# Designing a minibinder for an ASCH domain-containing protein

The target, an ASCH domain-containing protein from Bacillota: MEFFFVFQNRTFDREQQGGYLWAPDGCRAHWQKMRSVTCGDIIFHSYQRKIVAISIAKTDCYTARRPTELAIEQLWDDQGLRVDCDYYLLPSTLDTHGIMSDLLKLQPKKYAPFNKSGKGNRGYLFDCSASMASFLLNALIQSDSNREVIQHFQKILLNL

The starting binder, 88 residues long: MSPEELLANELTEQIRRRVGADAKVNVKQAEREGKRVFAVRIEVEGNTFRFVVEFLDLRDPSVQMFLIQLLANSIAKKVAREIRKEEQ

Folding the sequences together gives this model.
Amino acid sequence: MEFFFVFQNRTFDREQQGGYLWAPDGCRAHWQKMRSVTCGDIIFHSYQRKIVAISIAKTDCYTARRPTELAIEQLWDDQGLRVDCDYYLLPSTLDTHGIMSDLLKLQPKKYAPFNKSGKGNRGYLFDCSASMASFLLNALIQSDSNREVIQHFQKILLNL
Amino acid sequence: MSPEELLANELTEQIRRRVGADAKVNVKQAEREGKRVFAVRIEVEGNTFRFVVEFLDLRDPSVQMFLIQLLANSIAKKVAREIRKEEQ
Repeated sequence: MEFFFVFQNRTFDREQQGGYLWAPDGCRAHWQKMRSVTCGDIIFHSYQRKIVAISIAKTDCYTARRPTELAIEQLWDDQGLRVDCDYYLLPSTLDTHGIMSDLLKLQPKKYAPFNKSGKGNRGYLFDCSASMASFLLNALIQSDSNREVIQHFQKILLNL
Repeated sequence: MSPEELLANELTEQIRRRVGADAKVNVKQAEREGKRVFAVRIEVEGNTFRFVVEFLDLRDPSVQMFLIQLLANSIAKKVAREIRKEEQ
């Protein structure tokens, strides 16, 4: 089981409603990170500098055309990379600004979501270290509205 | 579709992906020590596996699907690991 971090600042509502991640198939390293996702992997979703959802991959990464709901400014069918996901929308979101010093300490050295100044790197999907994932889950349970589901999620991870 | 049927269907699919074999899966709800659980029986490749896992009964269907997917993946991974040990 691997953890990932995704920026969906322009696409979250559509991708969440459709139950997927999609990125164009390009040569940049961040586009290729999608190929690392396998069924059962966990994704933390950032929207406008907040963690707004956690999802679990239902599939491995596969090639698929751009979803029609994402074709805003360009109308051609380009090939891309897709993962189908079950989204858990967090009742209480988590501001990444207020925890940035911890995120910078805990994030991986390579393919990390944030630069040294605490701004999001260019790209879509990034690695999330196990320690970063644990920190995010522990921060999320500080809100009563998140606590029951996230504690149950942590229990499943530990006992199985 | 009931949570039991959803978990059984997801387990069947996940075991096929990981093992390459069809599994016979039975899931029943039970109560153990005051907690709601799934009692899971899996027959695959001549093996029988049994799990008793805590079940969080929530009204939100999307949260239930997320938790069911997590359970199915965790159990199927454990089954696949045990089958691979026997093949060595």

The site combines a target helix, including Val149, His152, Phe153 and Ile156, with strands bearing Ile54, Ile56 and Tyr88. The binder meets it mainly through helix 2, helped by strand 3 and the following loop.

Every structure and every effect on binding described here is predicted by computation, not measured. Each trial changes the template, meaning the best design so far.

## Helix 2 and its surroundings

Problem 1. What do L58I, in a binder loop, and S74R, in helix 2, do together?

Solution. They give a better predicted binder, which becomes the template. Ile58, like the leucine before it, only grazes target Glu148 and Val149. Ser74 rested against target Leu160; the longer Arg74 keeps that contact, reaches Met1 and hydrogen-bonds to the backbone of Leu157 and Leu160. These bonds plausibly explain the gain, though neither change is tested alone.

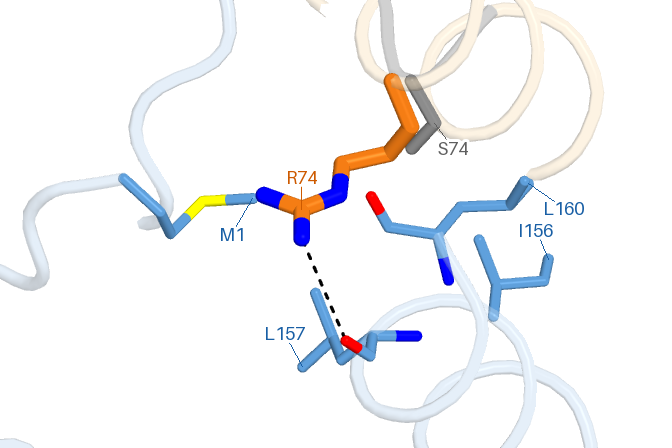
S74R near target Met1, Ile156, Leu157 and Leu160, with the old side chain gray, the new one orange and target residues blue. In every panel, a dashed line is a polar contact in that particular model; only those that persist from model to model count as bonds in the text.

Problem 2. How does helix 2 respond to L71I with N73D?

Solution. The variant is a far poorer predicted binder, with no reliable placement on the target. In the template, Leu71 touches target Ile156, and Asn73 touches Gly40 and Ile56. Isoleucine branches close to the backbone, while aspartate brings charge beside a nonpolar surface; either could be responsible.

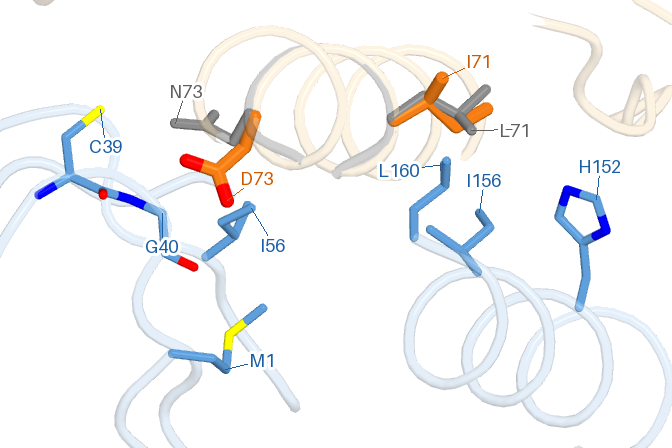
L71I and N73D laid onto the template's pose, near target Gly40, Ile56 and Ile156.

Problem 3. What follows from R17E, a charge reversal in helix 1?

Solution. Predicted binding stays about level, and the template stands. Arg17 touches target Cys39 and hydrogen-bonds to the backbone of Lys58, whereas Glu17 holds no lasting contact. Binder Gln69 meanwhile picks up target Asp86. The arginine's contacts appear dispensable.

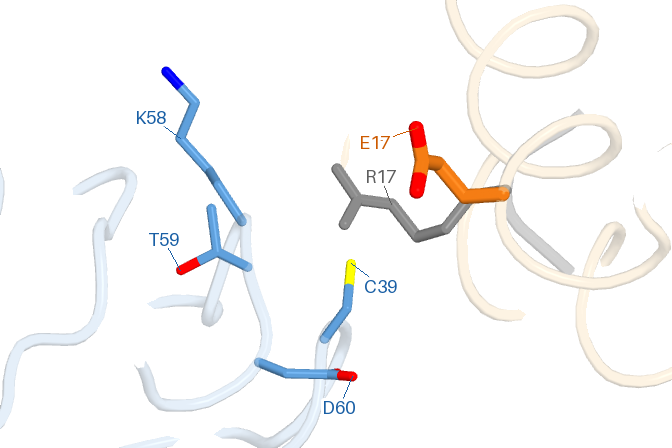
R17E near target Cys39 and Lys58.

Problem 4. What does N73Y do in helix 2?

Solution. It yields a comparable predicted binder. The ring keeps asparagine's contacts with target Gly40 and Ile56 and adds Cys39. Elsewhere, binder Gln69 trades target Ile56 for Asp86, and binder Leu56 loses Val149. There seems to be room for bulk here, without net benefit.

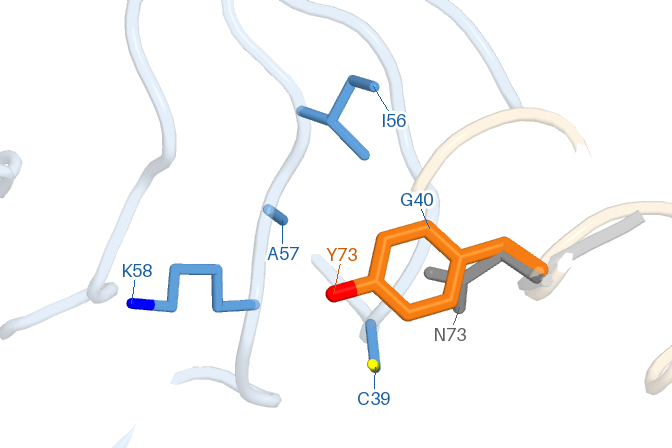
N73Y beside target Cys39, Gly40 and Ile56.

Problem 5. How does L71F, also in helix 2, compare?

Solution. This is a poorer predicted binder. Phe71 retains leucine's contact with target Ile156 and adds Leu160, while binder Gln69 again shifts from Ile56 to Asp86. The contacts do not explain the loss; perhaps leucine's shape simply fits best.

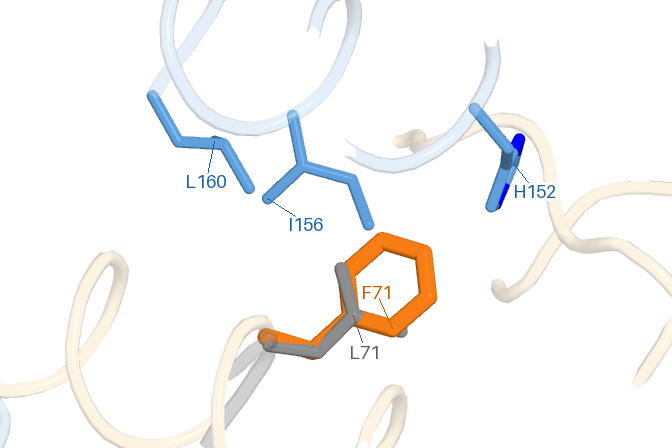
L71F near target His152, Ile156 and Leu160.

## Strand 3 and the edge of the target helix

Problem 6. What happens with E54K in strand 3 and F55N in the next loop?

Solution. A far poorer predicted binder results, and its position on the target is uncertain. Binder Glu54 lay against target His152 and formed a salt bridge with Lys155, which a lysine would be expected to repel. Phe55 only brushed His152, but might support the binder's fold. The pair leaves the cause unresolved.

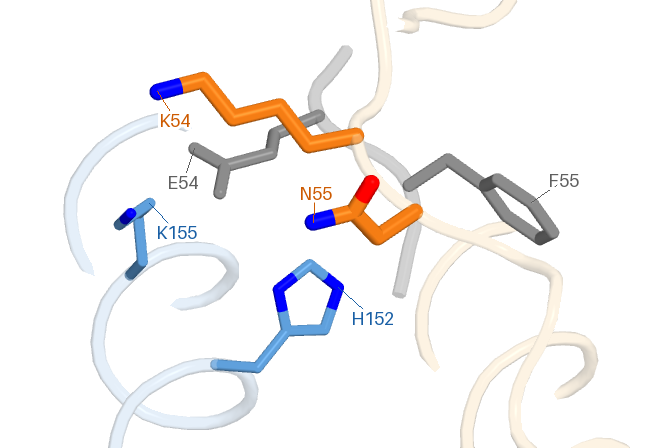
E54K and F55N laid onto the template's pose, near target His152 and Lys155.

Problem 7. What about F55T alone in that loop?

Solution. The variant is an equivalent predicted binder. Threonine skims target His152 as phenylalanine did, and binder Lys35 no longer sits near the like-charged target Lys155. The ring seems unnecessary, which points toward E54K in the previous trial, although asparagine need not behave like threonine.

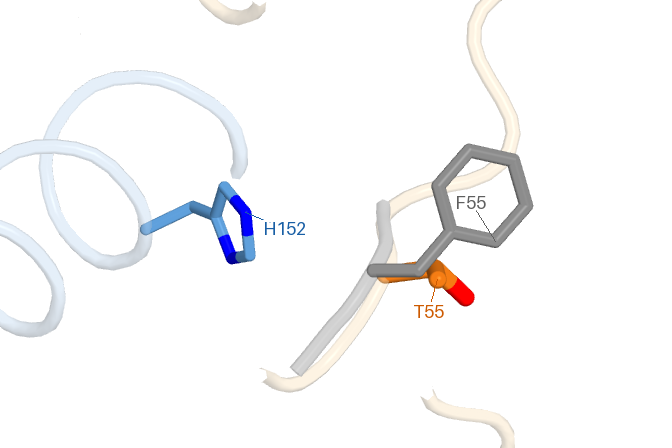
F55T beside target His152.

Problem 8. What is the effect of I75V in helix 2?

Solution. Predicted binding hardly moves. Both side chains rest on target Leu160, so the smaller valine apparently supplies enough nonpolar surface.

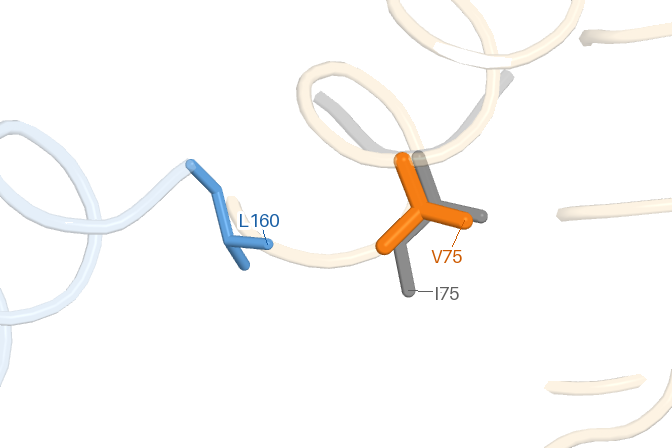
I75V beside target Leu160.

Problem 9. How does V53M fare in strand 3?

Solution. It is neither a better nor a poorer predicted binder. Methionine touches target Leu160 as valine did. Binder Phe51 gains contact with Leu160 while Lys78 loses it, and binder Leu56 leaves target Val149. The flexible side chain seems only to redistribute the packing.

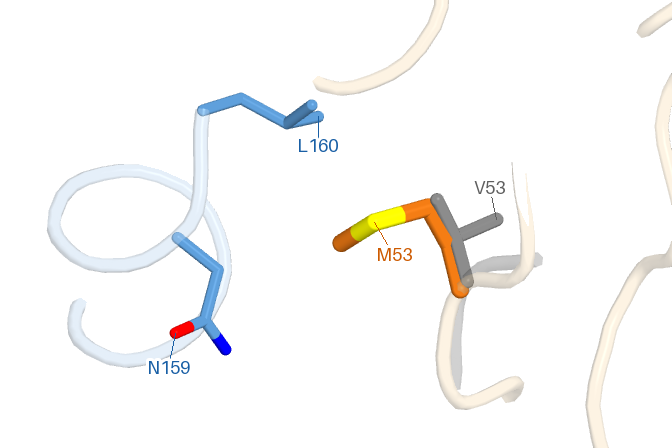
V53M near target Asn159 and Leu160.

## The middle of the interface

Problem 10. What does L70Y do midway along helix 2?

Solution. It makes a far poorer predicted binder, for which no dependable complex emerges. Leu70 nestles among target Ile56, Phe153 and Ile156. This hydrophobic pocket probably lacks room for a rigid ring and a partner for its hydroxyl.

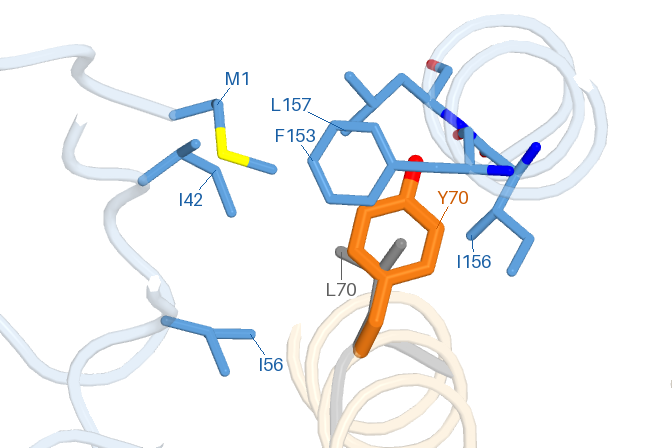
L70Y laid onto the template's pose, among target Ile56, Phe153, Ile156 and Leu157.

Problem 11. What does F66W do one helical turn earlier?

Solution. The result is a better predicted binder and the new template. Phe66 lay against target Ile54, Ser55, Ile56, Tyr88 and Phe153. Trp66 keeps all but Ser55, adds Asp86 and Val149, and makes hydrogen bonds to the backbone of Ile54 and Asp86. Binder Leu70 also reaches target Leu157, and Gln69 moves from Ile56 to Asp86. The broader ring likely fills the pocket more fully, while its NH offers a donor that phenylalanine lacks.

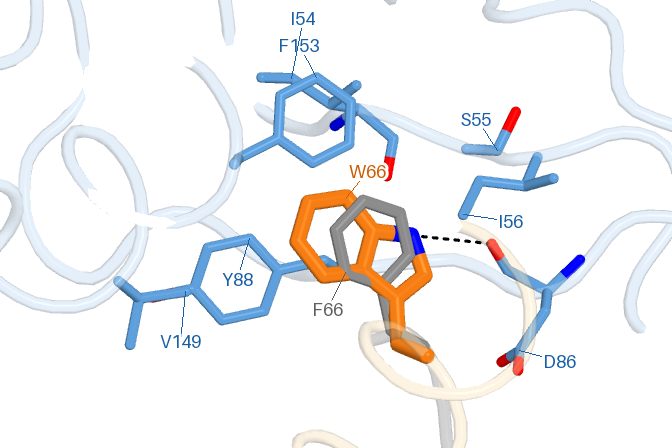
F66W among target Ile54, Ile56, Asp86, Tyr88, Val149 and Phe153.

Problem 12. How do L67Y and L70Q act together in helix 2?

Solution. The design becomes a far poorer predicted binder, without a trustworthy binding arrangement. Leu67 lay on target His152, and Leu70 on Phe153, Ile156 and Leu157. Burying a polar glutamine there is probably costly, consistent with a preference for leucine at 70, but Tyr67 may also contribute.

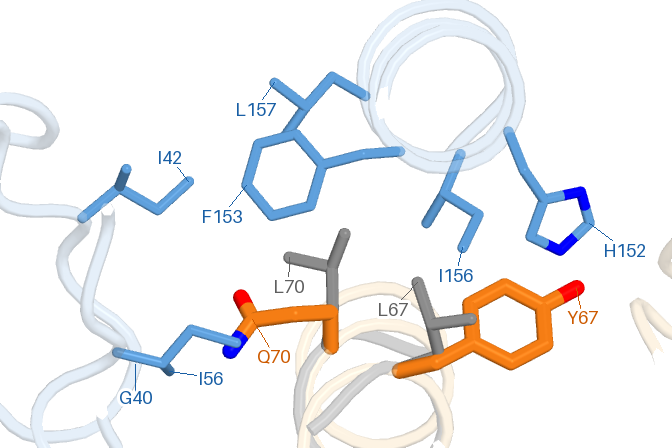
L67Y and L70Q laid onto the template's pose, near target His152, Phe153, Ile156 and Leu157.

## The rim and outer surface

Problem 13. What comes of E33D in a binder loop?

Solution. Predicted binding is essentially unchanged. Neither acidic side chain stays in contact with the target, and the charge is conserved.

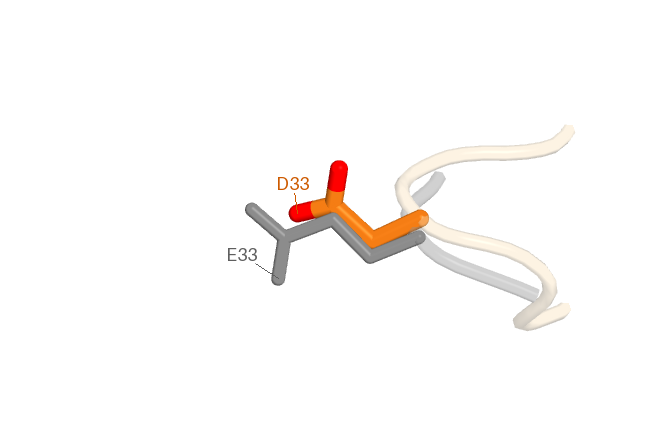
E33D, with no target residue close enough to draw.

Problem 14. How does Q69R perform in helix 2?

Solution. The variant is a similar predicted binder, so Gln69 stays. Glutamine touches target Asp86; arginine forms a salt bridge with it and also reaches Ile56 and Lys58. Repulsion from that positively charged lysine may cancel the benefit.

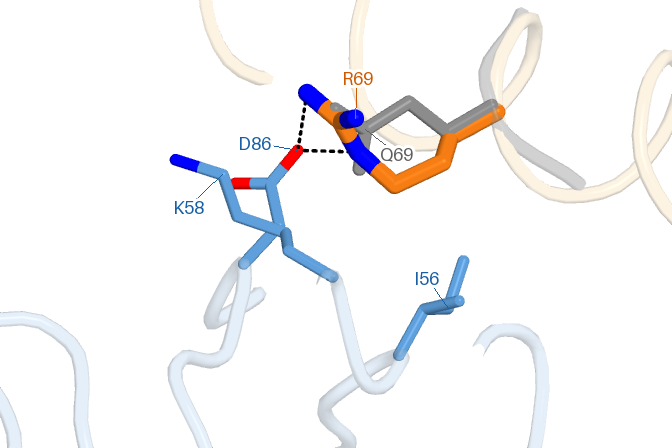
Q69R near target Ile56, Lys58 and Asp86.

Problem 15. What about S62R, early in helix 2?

Solution. It leaves predicted binding much as it was. Serine makes no persistent target contact, and even the long arginine finds none.

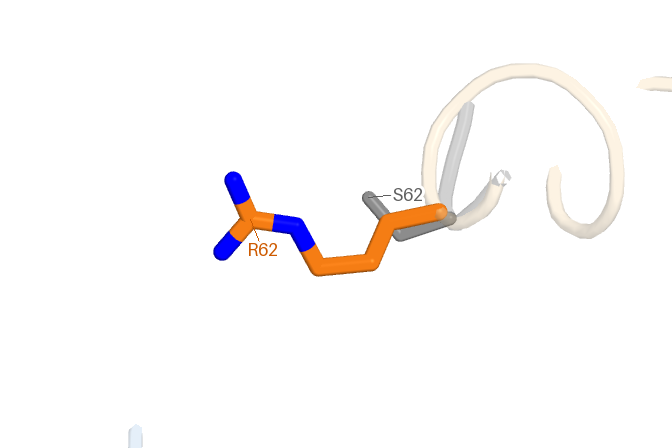
S62R, with no target residue within drawing range.

Problem 16. What do Q14V in helix 1 and D22G in a loop do as a pair?

Solution. They produce a predicted binder on a par with the template. Val14 loses glutamine's faint touch on target Cys39, and position 22 engages the target in neither form. Little seems to depend on these side chains.

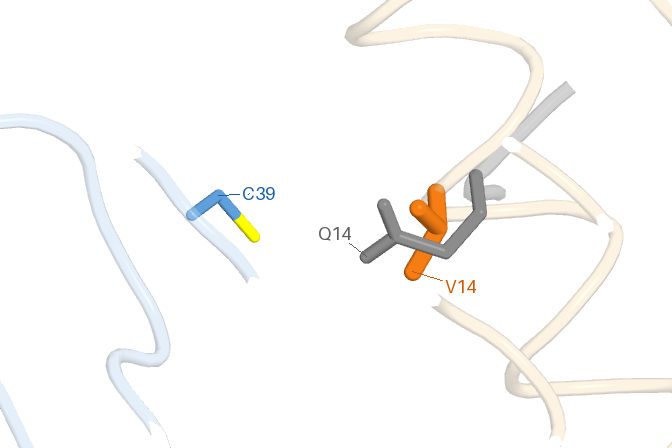
Q14V near target Cys39.

Problem 17. What does E45A do in another binder loop?

Solution. The prediction is about the same. Neither glutamate nor alanine holds a target contact, so this charge appears irrelevant to the interface.

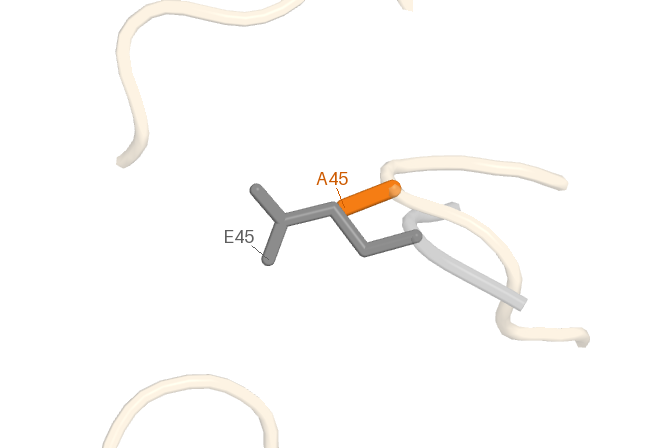
E45A, with no target residue nearby to show.

## What the target wants

The best design, from trial 11, carries L58I, F66W and S74R. It is a far better predicted binder than the start, with a confidently modelled interface.

Its sequence: MSPEELLANELTEQIRRRVGADAKVNVKQAEREGKRVFAVRIEVEGNTFRFVVEFLDIRDPSVQMWLIQLLANRIAKKVAREIRKEEQ

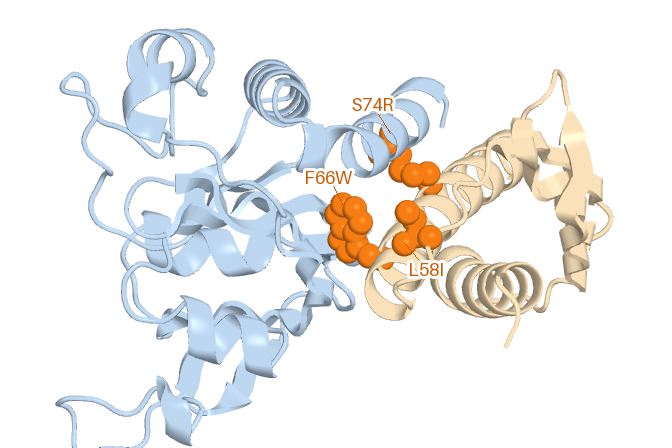
The final complex, with the target pale blue, the binder pale orange and side chains that differ from the start as orange spheres.

The predictions favor a closely fitted hydrophobic face on binder helix 2. Position 66 suits tryptophan, which combines broad packing with hydrogen bonds to the target backbone. Leucine suits position 70, against target Phe153, Ile156 and Leu157, and position 71, against Ile156. Binder Leu56, Val63 and Leu67 extend this nonpolar surface, though none is tested alone.

At the edges, the predictions favor keeping binder Arg74, which in the final model bonds to the backbone of target Leu157 and forms a salt bridge with Glu2, and binder Glu54, opposite target Lys155. Evidence for both comes from paired changes.

They argue against tyrosine at binder position 70 and phenylalanine at 71 and, less certainly, against glutamine at 70 or lysine at 54. Changes at the rim or away from the target bring little predicted gain, even when they add a contact or a salt bridge.